# Editing a nanobody against a DUF4440 domain-containing protein

The starting design was a 114-residue nanobody, modeled with all three of its binding loops (CDRs) against a DUF4440 domain-containing protein. Every structure and change in binding described here was computed, not measured. Numbering runs sequentially along each chain, without an antibody scheme.

Target sequence: MKAKILGLFLLTMIVQSSYAQQPPTETIKTSTNKSPEQKEIINLSKQKWDWMADKNVDSLNVLFDDKCMFTHMGGTWGKTPELATIKSGGIWYKKAEVYSVSVNLFNNNNTAILLNDIDLVAVVGGREVTNPFMVTEVYIKENGKWKMAQLTFSHLMRSVKMKNHDSNNNTQ

Starting nanobody: QVQLVETGGGLVQPGGSLRLSCTASGFTFKLFVMTWYRQAPGKQRELVAVITNGDGDTNYTDSVRGRFTISRDNTKNMVYLQMNSLKPEDTAVYYCNVVFLGSWGQGTQVTVSS

Modelled complex:
């Protein structure tokens, strides 16, 4: 019975060694080191939310690719209906509270996929609602300039984190 | 529930005119942007025209600009598409739609041929 204790100790040592080898340099780089392209996309996304809140369709028209598609809980449509709806307030993206952002680069840094975890205050058909979303934004670089090619809202199961708002999750 | 019913399609000669109507129900019509789309055989559905809530601003796809006119009547919950100077290329099923509420009707067939 005494030999079994030594064998169990060796197995525990091997398992701990495997998980203890994660490099601390990767954690430091992940927390502080974004590429210039990633920083640019993060800034464009922040500006886009501000322009949508301000109904600045002139700036949004420059940002949105002519083939840009918009997917919401209520459907999918193109750039022209989206700009029309923002301008008129048919959908007002009143405030996006962004809690986290990630950016992945593809195609030799000519394509970016940004994810942002948000609470969105929107006015739709005259009714104000607040909902939690994971929002996907796809950017393509054309002639040295970033254009947004897709905006997609995925409704989250989490509660709204934004303070002083009713969690009005009417998804009609 | 949102319902959209398109009417007014038919067979017309090139250069002719048609007026399409869309009856909307199940939502506060005056508060939403309204659209017309069309789908020709073997093609994807494409935007034709947009009319905003409020001021009723309009926009059109380039191929119909100057020939088609979108309008709305908020007292009757109606959207219209006046189609003038019709071409064979305008042959399609026409659908009205409401931005965000995503419902589609059966559409109305427009056929332009001699």
């Amino acid at each position: 019975m005494k030999a079994k204790i030594l064998g169990l100790f060796l197995l525990t040592m091997i398992v701990q060694s495997s998980y203890a080898q994660q490099p601390p340099t990767e954690t430091i780089k992940t927390s502080t080191n974004k590429s210039p392209e990633q920083k640019e996309i993060i800034n464009l996304s922040k500006q886009k939310w501000d322009w949508m809140a301000d109904k600045n369709v002139d700036s949004l028209n420059v940002l949105f690719d002519d083939k840009c598609m918009f997917t919401h809980m209520g459907g999918t449509w193109g750039k022209t209906p989206e700009l029309a709806t923002i301008k008129s307030g048919g959908i007002w993206y009143k405030k996006a509270e962004v809690y986290s952002v990630s950016v992945n680069l593809f195609n030799n840094n000519n394509t970016a996929i940004l994810l942002n975890d948000i609470d969105l205050v929107a006015v739709v058909g005259g009714r104000e609602v607040t909902n939690p979303f994971m929002v996907t934004e796809v950017y393509i670089k054309e002639n040295g300039k970033w254009k947004m090619a897709q905006l997609t809202f995925s409704h989250l199961m989490r509660s709204v984190k934004m303070k002083n708002h009713d969690s009005n999750n009417n998804t009609q | 529930q949102v319902q959209l019913v398109e009417t007014g399609g038919g067979l017309v000669q090139p250069g002719g005119s048609l007026r399409l109507s869309c009856t909307a129900s199940g939502f506060t019509f005056k508060l939403f942007v309204m659209t017309w789309y069309r789908q020709a055989p073997g093609k994807q559905r494409e935007l034709v025209a947009v009319i905003t809530n409020g001021d009723g601003d309009t926009n059109y796809t380039d191929s119909v600009r100057g020939r088609f006119t979108i309008s709305r009547d908020n007292t009757k919950n109606m959207v219209y598409l006046q189609m003038n100077s019709l071409k064979p290329e305008d042959t399609a099923v026409y659908y009205c739609n409401v931005v965000f509420l995503g419902s589609w009707g059966q559409g109305t067939q427009v056929t332009v041929s001699s």

Much of the nanobody lay along a target helix bearing Thr80, Pro81, Ala84, Thr85, Lys87 and Ser88. CDR2 covered this helix with help from Val33 of CDR1 and framework Leu47, and binder Asp57 formed a salt bridge with target Lys87. CDR3 reached a neighboring, largely hydrophobic target patch of Trp77, Ile91 and Val124, while CDR1 met a target loop at Gly125.

Each trial was compared with the incumbent, the best design up to that point.

## Trial 1: Isoleucine in place of Val99

Binder Val99, in CDR3, rested against target Trp77 and Thr85. Set against the incumbent, the isoleucine variant was predicted to bind less well and was dropped. Ile99 kept both contacts and also reached target Pro81. Its extra carbon may have fitted awkwardly in the loop as it then stood: touching more of the target need not mean binding better.

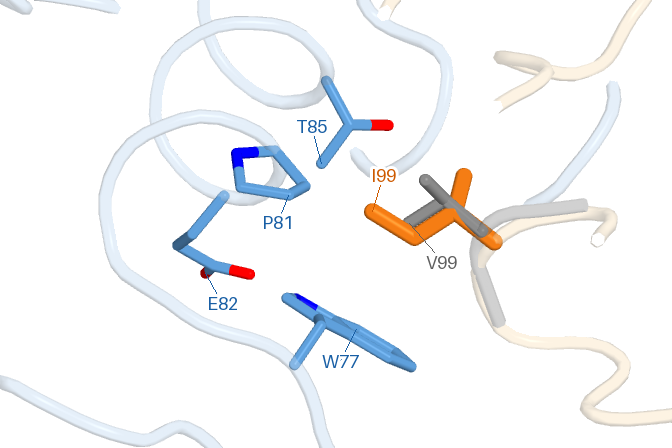
Isoleucine in place of Val99 near target Trp77, Pro81 and Thr85, with the old side chain gray, the new one orange and target residues blue. Dashes in these pictures mark polar contacts in a single prediction; some don't hold up in repeat predictions, and the text doesn't count them.

## Trial 2: Lysine, isoleucine and isoleucine in place of Leu31, Asn53 and Val99

Binder Leu31 touched target Gly125, Asn53 hydrogen-bonded to target Ser88, and Val99 met target Trp77 and Thr85. With the three edits in place, predicted binding was far weaker than for the incumbent. The variant could not be placed reliably on the target, so there were no contacts to explain the loss.

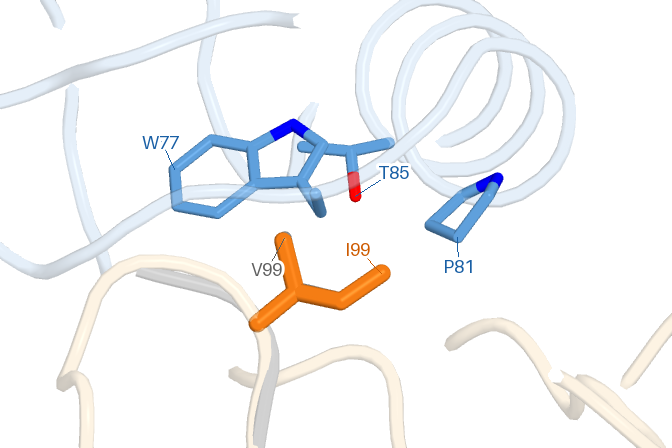
Isoleucine in place of Val99 near target Trp77, Pro81 and Thr85, with the variant laid onto the incumbent's pose.

## Trial 3: Lysine, isoleucine and proline in place of Leu31, Asn53 and Phe100

Binder Leu31 and Asn53 met target Gly125 and Ser88, respectively, while the ring of Phe100 lay against target His72, Trp77, Ile91 and Val124. Modeling suggested that these edits greatly loosened binding, and no dependable arrangement emerged. Losing an aromatic ring or a hydrogen bond could have been costly, as could adding a charge, but this trial could not separate them.

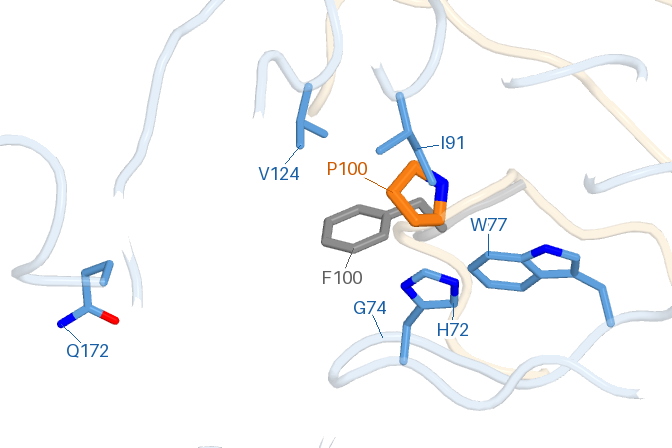
Proline in place of Phe100 near target His72, Trp77, Ile91 and Val124.

## Trial 4: Lysine in place of Leu31

Binder Leu31, in CDR1, leaned on target Gly125. The predicted effect of lysine alone was unfavorable, although Lys31 still touched that residue. Glycine offers mainly backbone to rest against, and a compact hydrophobic side chain probably suited that surface better than a flexible, charged one.

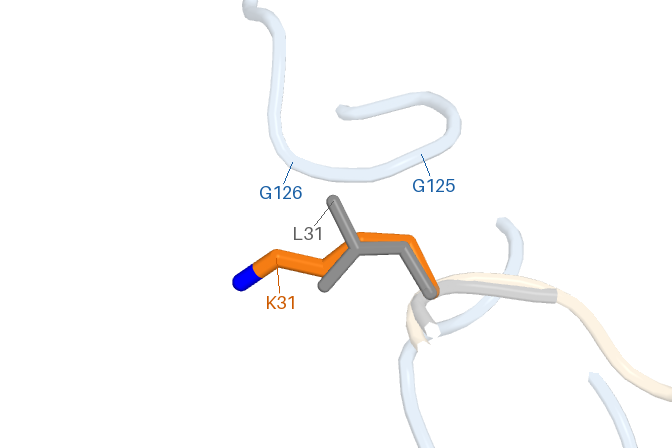
Lysine in place of Leu31 beside target Gly125 and Gly126.

## Trial 5: Isoleucine in place of Thr52

Binder Thr52, in CDR2, sat against target Ala84 and Ser88, one helical turn apart. For this binder, isoleucine was predicted to hinder binding severely, leaving its position on the target uncertain. Both side chains branch close to the backbone, but isoleucine is larger, so room against the helix may have been limited.

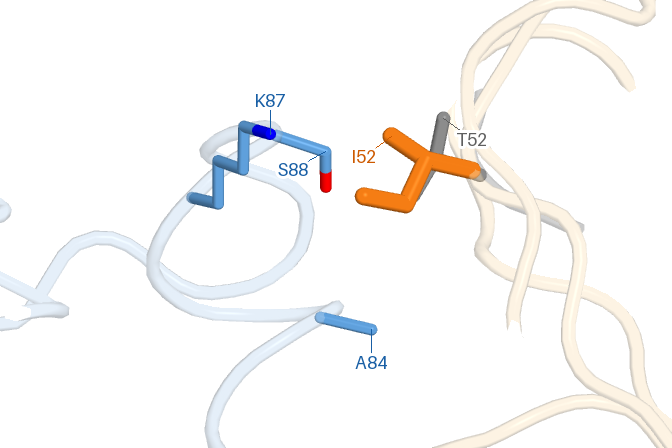
Isoleucine in place of Thr52 near target Ala84, Lys87 and Ser88.

## Trial 6: Tyrosine, alanine and phenylalanine in place of Phe32, Val50 and Thr52

Binder Phe32 touched target Gly125, Val50 covered target Pro81, and Thr52 met target Ala84 and Ser88. Together the substitutions sharply reduced predicted affinity and gave no trustworthy complex. A ring at position 52 might have crowded the helix, though the added hydroxyl at 32 or the smaller side chain at 50 could also have mattered.

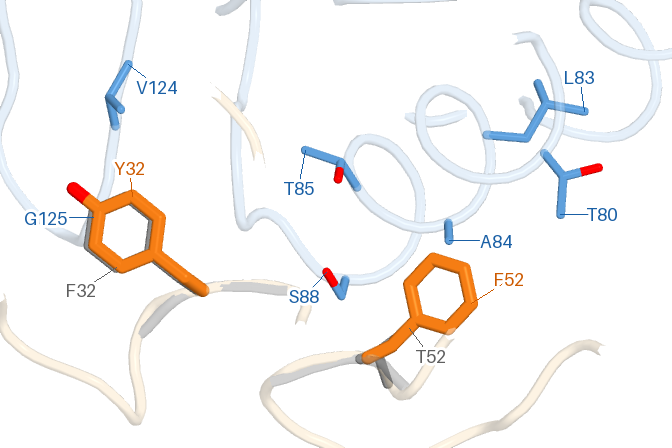
Phenylalanine in place of Thr52 and tyrosine in place of Phe32, overlaid on the incumbent's pose near target Ala84, Ser88 and Gly125.

## Trial 7: Histidine, asparagine and glutamine in place of Leu31, Val99 and Gly102

Binder Leu31 met target Gly125, Val99 touched target Trp77 and Thr85, and the backbone of Gly102 hydrogen-bonded to that of target Gly74. Against the incumbent, the variant's computed binding was far inferior, with no reliable placement. A polar amide beside the target's tryptophan and a side chain where glycine had none were both plausible liabilities, but neither was isolated here.

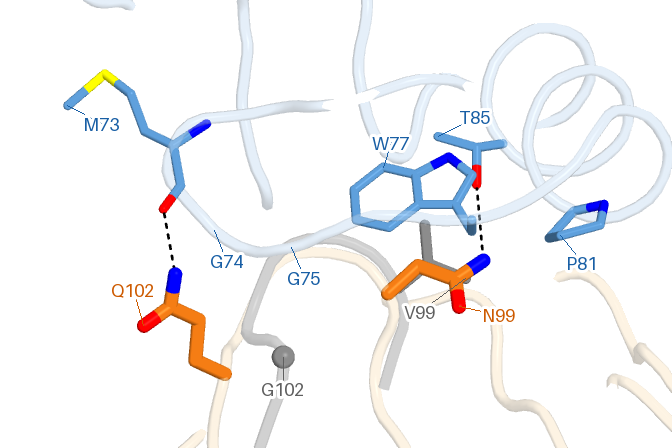
Asparagine in place of Val99 and glutamine in place of Gly102 near target Gly74, Trp77 and Thr85.

## Trial 8: Tyrosine in place of Phe100

Binder Phe100 contacted target His72, Trp77, Ile91 and Val124. With tyrosine in place, predicted binding was about the same, and the starting design remained the incumbent. Tyr100 kept the same partners, and binder Thr35 newly touched target Pro81. The ring apparently did the same job with or without a hydroxyl.

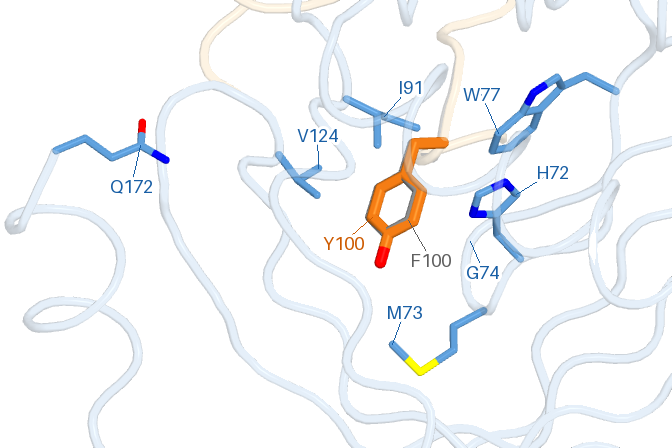
Tyrosine in place of Phe100 among target His72, Trp77, Ile91 and Val124.

## Trial 9: Glutamate, asparagine and alanine in place of Thr52, Leu101 and Gly102

Binder Thr52 lay against target Ala84 and Ser88, Leu101 only grazed target Gly74, and Gly102 bonded to that glycine's backbone. Modeling suggested much looser binding and could not settle on a complex. Glutamate may have been too long or too charged for its site, but the two CDR3 edits could equally have contributed.

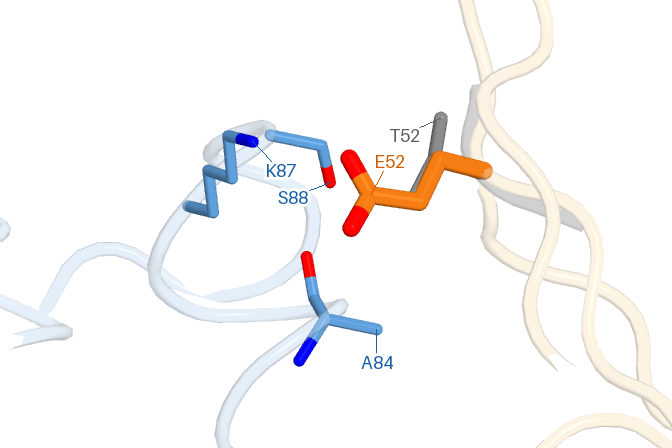
Glutamate in place of Thr52 near target Ala84, Lys87 and Ser88, superimposed on the incumbent's pose.

## Trial 10: Isoleucine, isoleucine and proline in place of Asn53, Val99 and Phe100

Binder Asn53 hydrogen-bonded to target Ser88, Val99 met target Trp77 and Thr85, and Phe100 covered target His72, Trp77, Ile91 and Val124. The predicted effect of the combination was strongly favorable, and all three edits were carried forward in a new incumbent.

Ile53 now rested on target Ser88 without the hydrogen bond. Ile99 touched target Trp77, and Pro100 kept target Trp77, Ile91 and Val124 while giving up His72. Proline restricts the backbone and offers a small nonpolar ring, so it may have shaped CDR3 in a way that suited isoleucine next door. Each edit had already appeared in a poorer variant, which suggested that their effects depended on the residues around them.

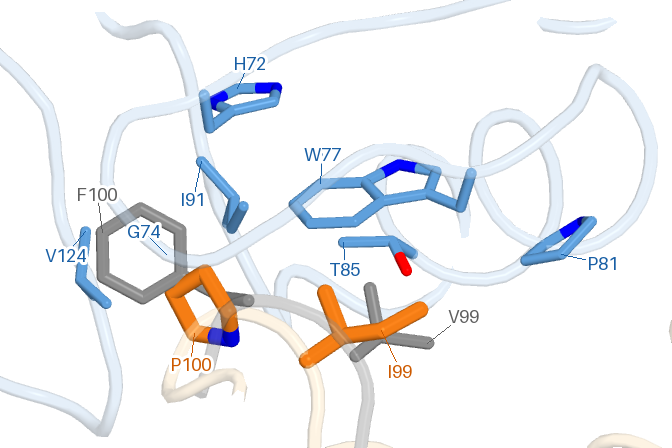
Proline in place of Phe100 and isoleucine in place of Val99 near target Trp77, Ile91 and Val124.

## Trial 11: Arginine in place of Gly102

Binder Gly102 still made its backbone hydrogen bond to target Gly74. Arginine was predicted to hinder binding greatly relative to the new incumbent, and the variant found no convincing position. Glycine permits close approach and unusual backbone angles, either of which that bond may have required.

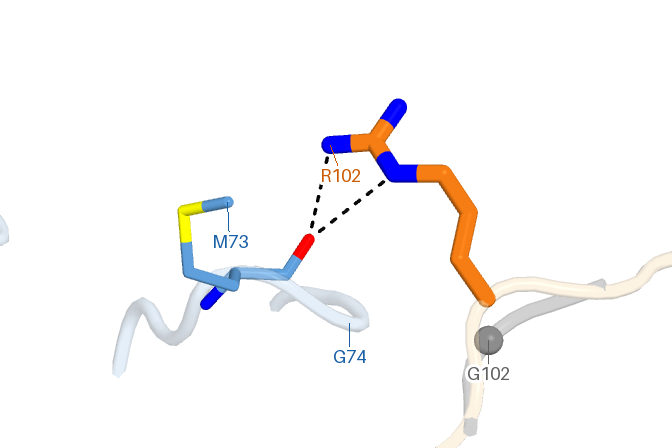
Arginine in place of Gly102 beside target Met73 and Gly74.

## Trial 12: Tryptophan in place of Leu31

Binder Leu31 rested on target Gly125. The tryptophan substitution reduced predicted affinity and was not kept. Trp31 spanned target Gly125 and Gly126, binder Ile99 reached target Pro81, and binder Asp57 regained the salt bridge to target Lys87 that the incumbent lacked. These added contacts did not explain the decline.

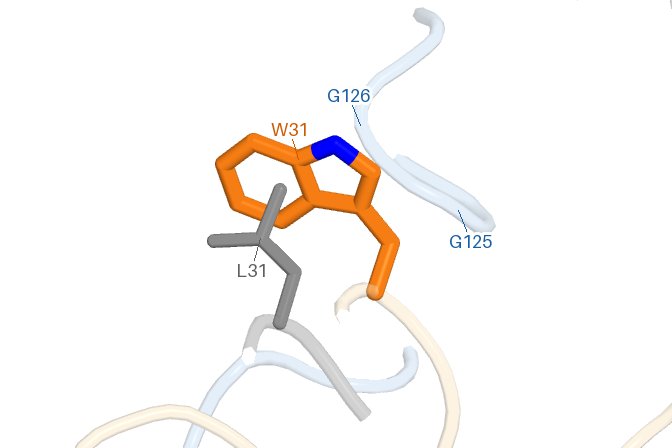
Tryptophan in place of Leu31 beside target Gly125 and Gly126.

## Trial 13: Valine in place of Ile99

Binder Ile99 lay against target Trp77, and this edit restored the original residue while keeping Ile53 and Pro100. Set against the incumbent, the variant was predicted to bind far less well and could not be positioned with confidence. Isoleucine, unfavorable in the starting design, was thus important in this one. Perhaps its extra carbon filled space that opened when proline replaced the neighboring phenylalanine.

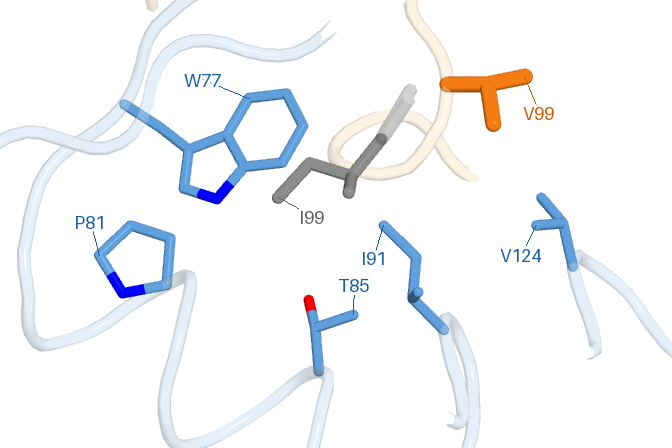
Valine in place of Ile99 near target Trp77, Pro81, Thr85 and Ile91.

## Trial 14: Tryptophan, leucine and alanine in place of Val33, Ile99 and Gly102

Binder Val33 touched target Thr85, Ile99 met target Trp77, and Gly102 bonded to target Gly74. With these edits in place, computed binding was much weaker, and no reliable contacts could be read. Bulk against the helix, altered branching at 99 and the loss of glycine were all possible causes.

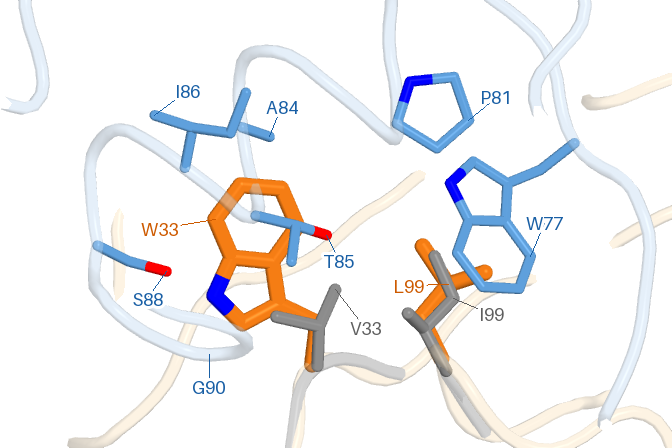
Tryptophan in place of Val33 and leucine in place of Ile99, laid onto the incumbent's pose near target Trp77, Pro81 and Thr85.

## Trial 15: Phenylalanine in place of Asn59

Binder Asn59, in CDR2, touched target Thr80. The modeled complex suggested that phenylalanine tightened binding, and this variant became the incumbent. Phe59 kept target Thr80 and extended to Ala84, a turn along the helix. Its ring probably covered the methyl groups of those residues better than a polar amide could.

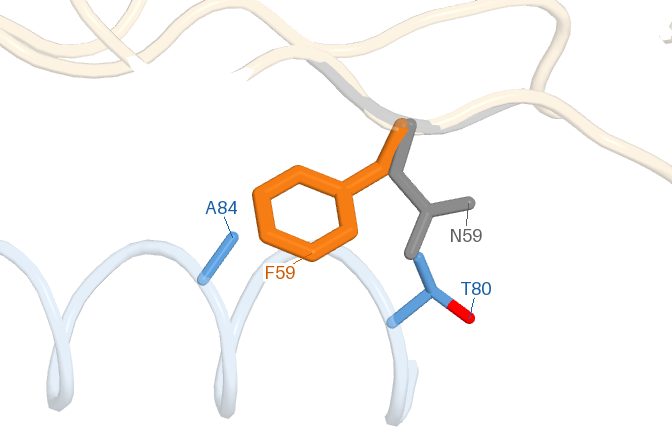
Phenylalanine in place of Asn59 beside target Thr80 and Ala84.

## Trial 16: Alanine in place of Thr52

Binder Thr52 still sat against target Ala84 and Ser88. Alanine had essentially no predicted effect on binding, so threonine stayed. Ala52 only brushed those residues, while binder Ile53 gained target Gly90 and binder Asp57 again paired with target Lys87. Those gains may have offset the loss, or threonine may have contributed little. Either way, the position tolerated shrinking better than the enlargement in trial 5.

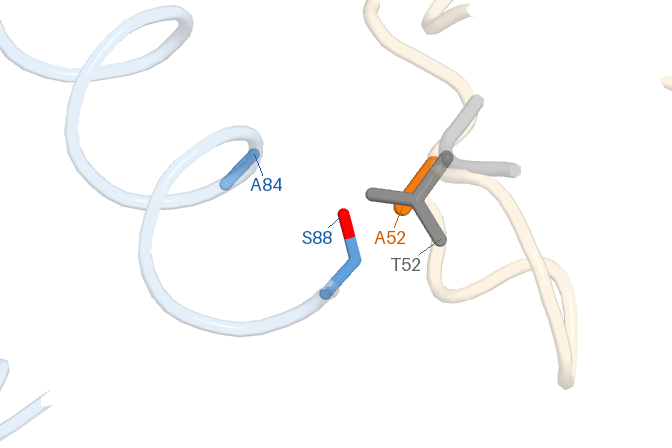
Alanine in place of Thr52 beside target Ala84 and Ser88.

## The resulting design

The best design overall came from trial 15: QVQLVETGGGLVQPGGSLRLSCTASGFTFKLFVMTWYRQAPGKQRELVAVITIGDGDTFYTDSVRGRFTISRDNTKNMVYLQMNSLKPEDTAVYYCNVIPLGSWGQGTQVTVSS

It carried isoleucine in place of Asn53, phenylalanine in place of Asn59, isoleucine in place of Val99 and proline in place of Phe100. Its interface was modeled with confidence, and it was predicted to bind far better than the start.

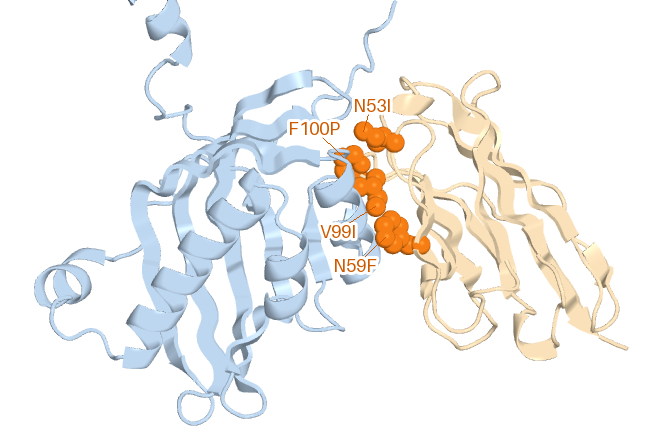
The whole final complex, with the target pale blue, the binder pale orange and side chains that differ from the start as orange spheres.

## What this target wants from a binder

The predictions favored nonpolar cover of two adjoining target surfaces. On the patch of Trp77, Ile91 and Val124, they favored binder Ile99 beside Pro100, accompanied by Ile53 against target Ser88. These are best treated as a set: isoleucine at 99 helped only in that company, and the other two were never tested alone. On the target helix, they favored an aromatic ring at binder position 59 over Thr80 and Ala84. Binder Val33, Leu47 and Val50 completed that cover, though their individual importance was not established.

Elsewhere, the predictions favored keeping binder Gly102 for its backbone bond to target Gly74, a small residue such as threonine or alanine at binder position 52, and Leu31 beside Phe32 at target Gly125. They argued against bulk at binder positions 52 and 102, lysine or tryptophan at 31, and valine at 99 once Ile53 and Pro100 were present. Added contacts alone were a poor guide to predicted binding.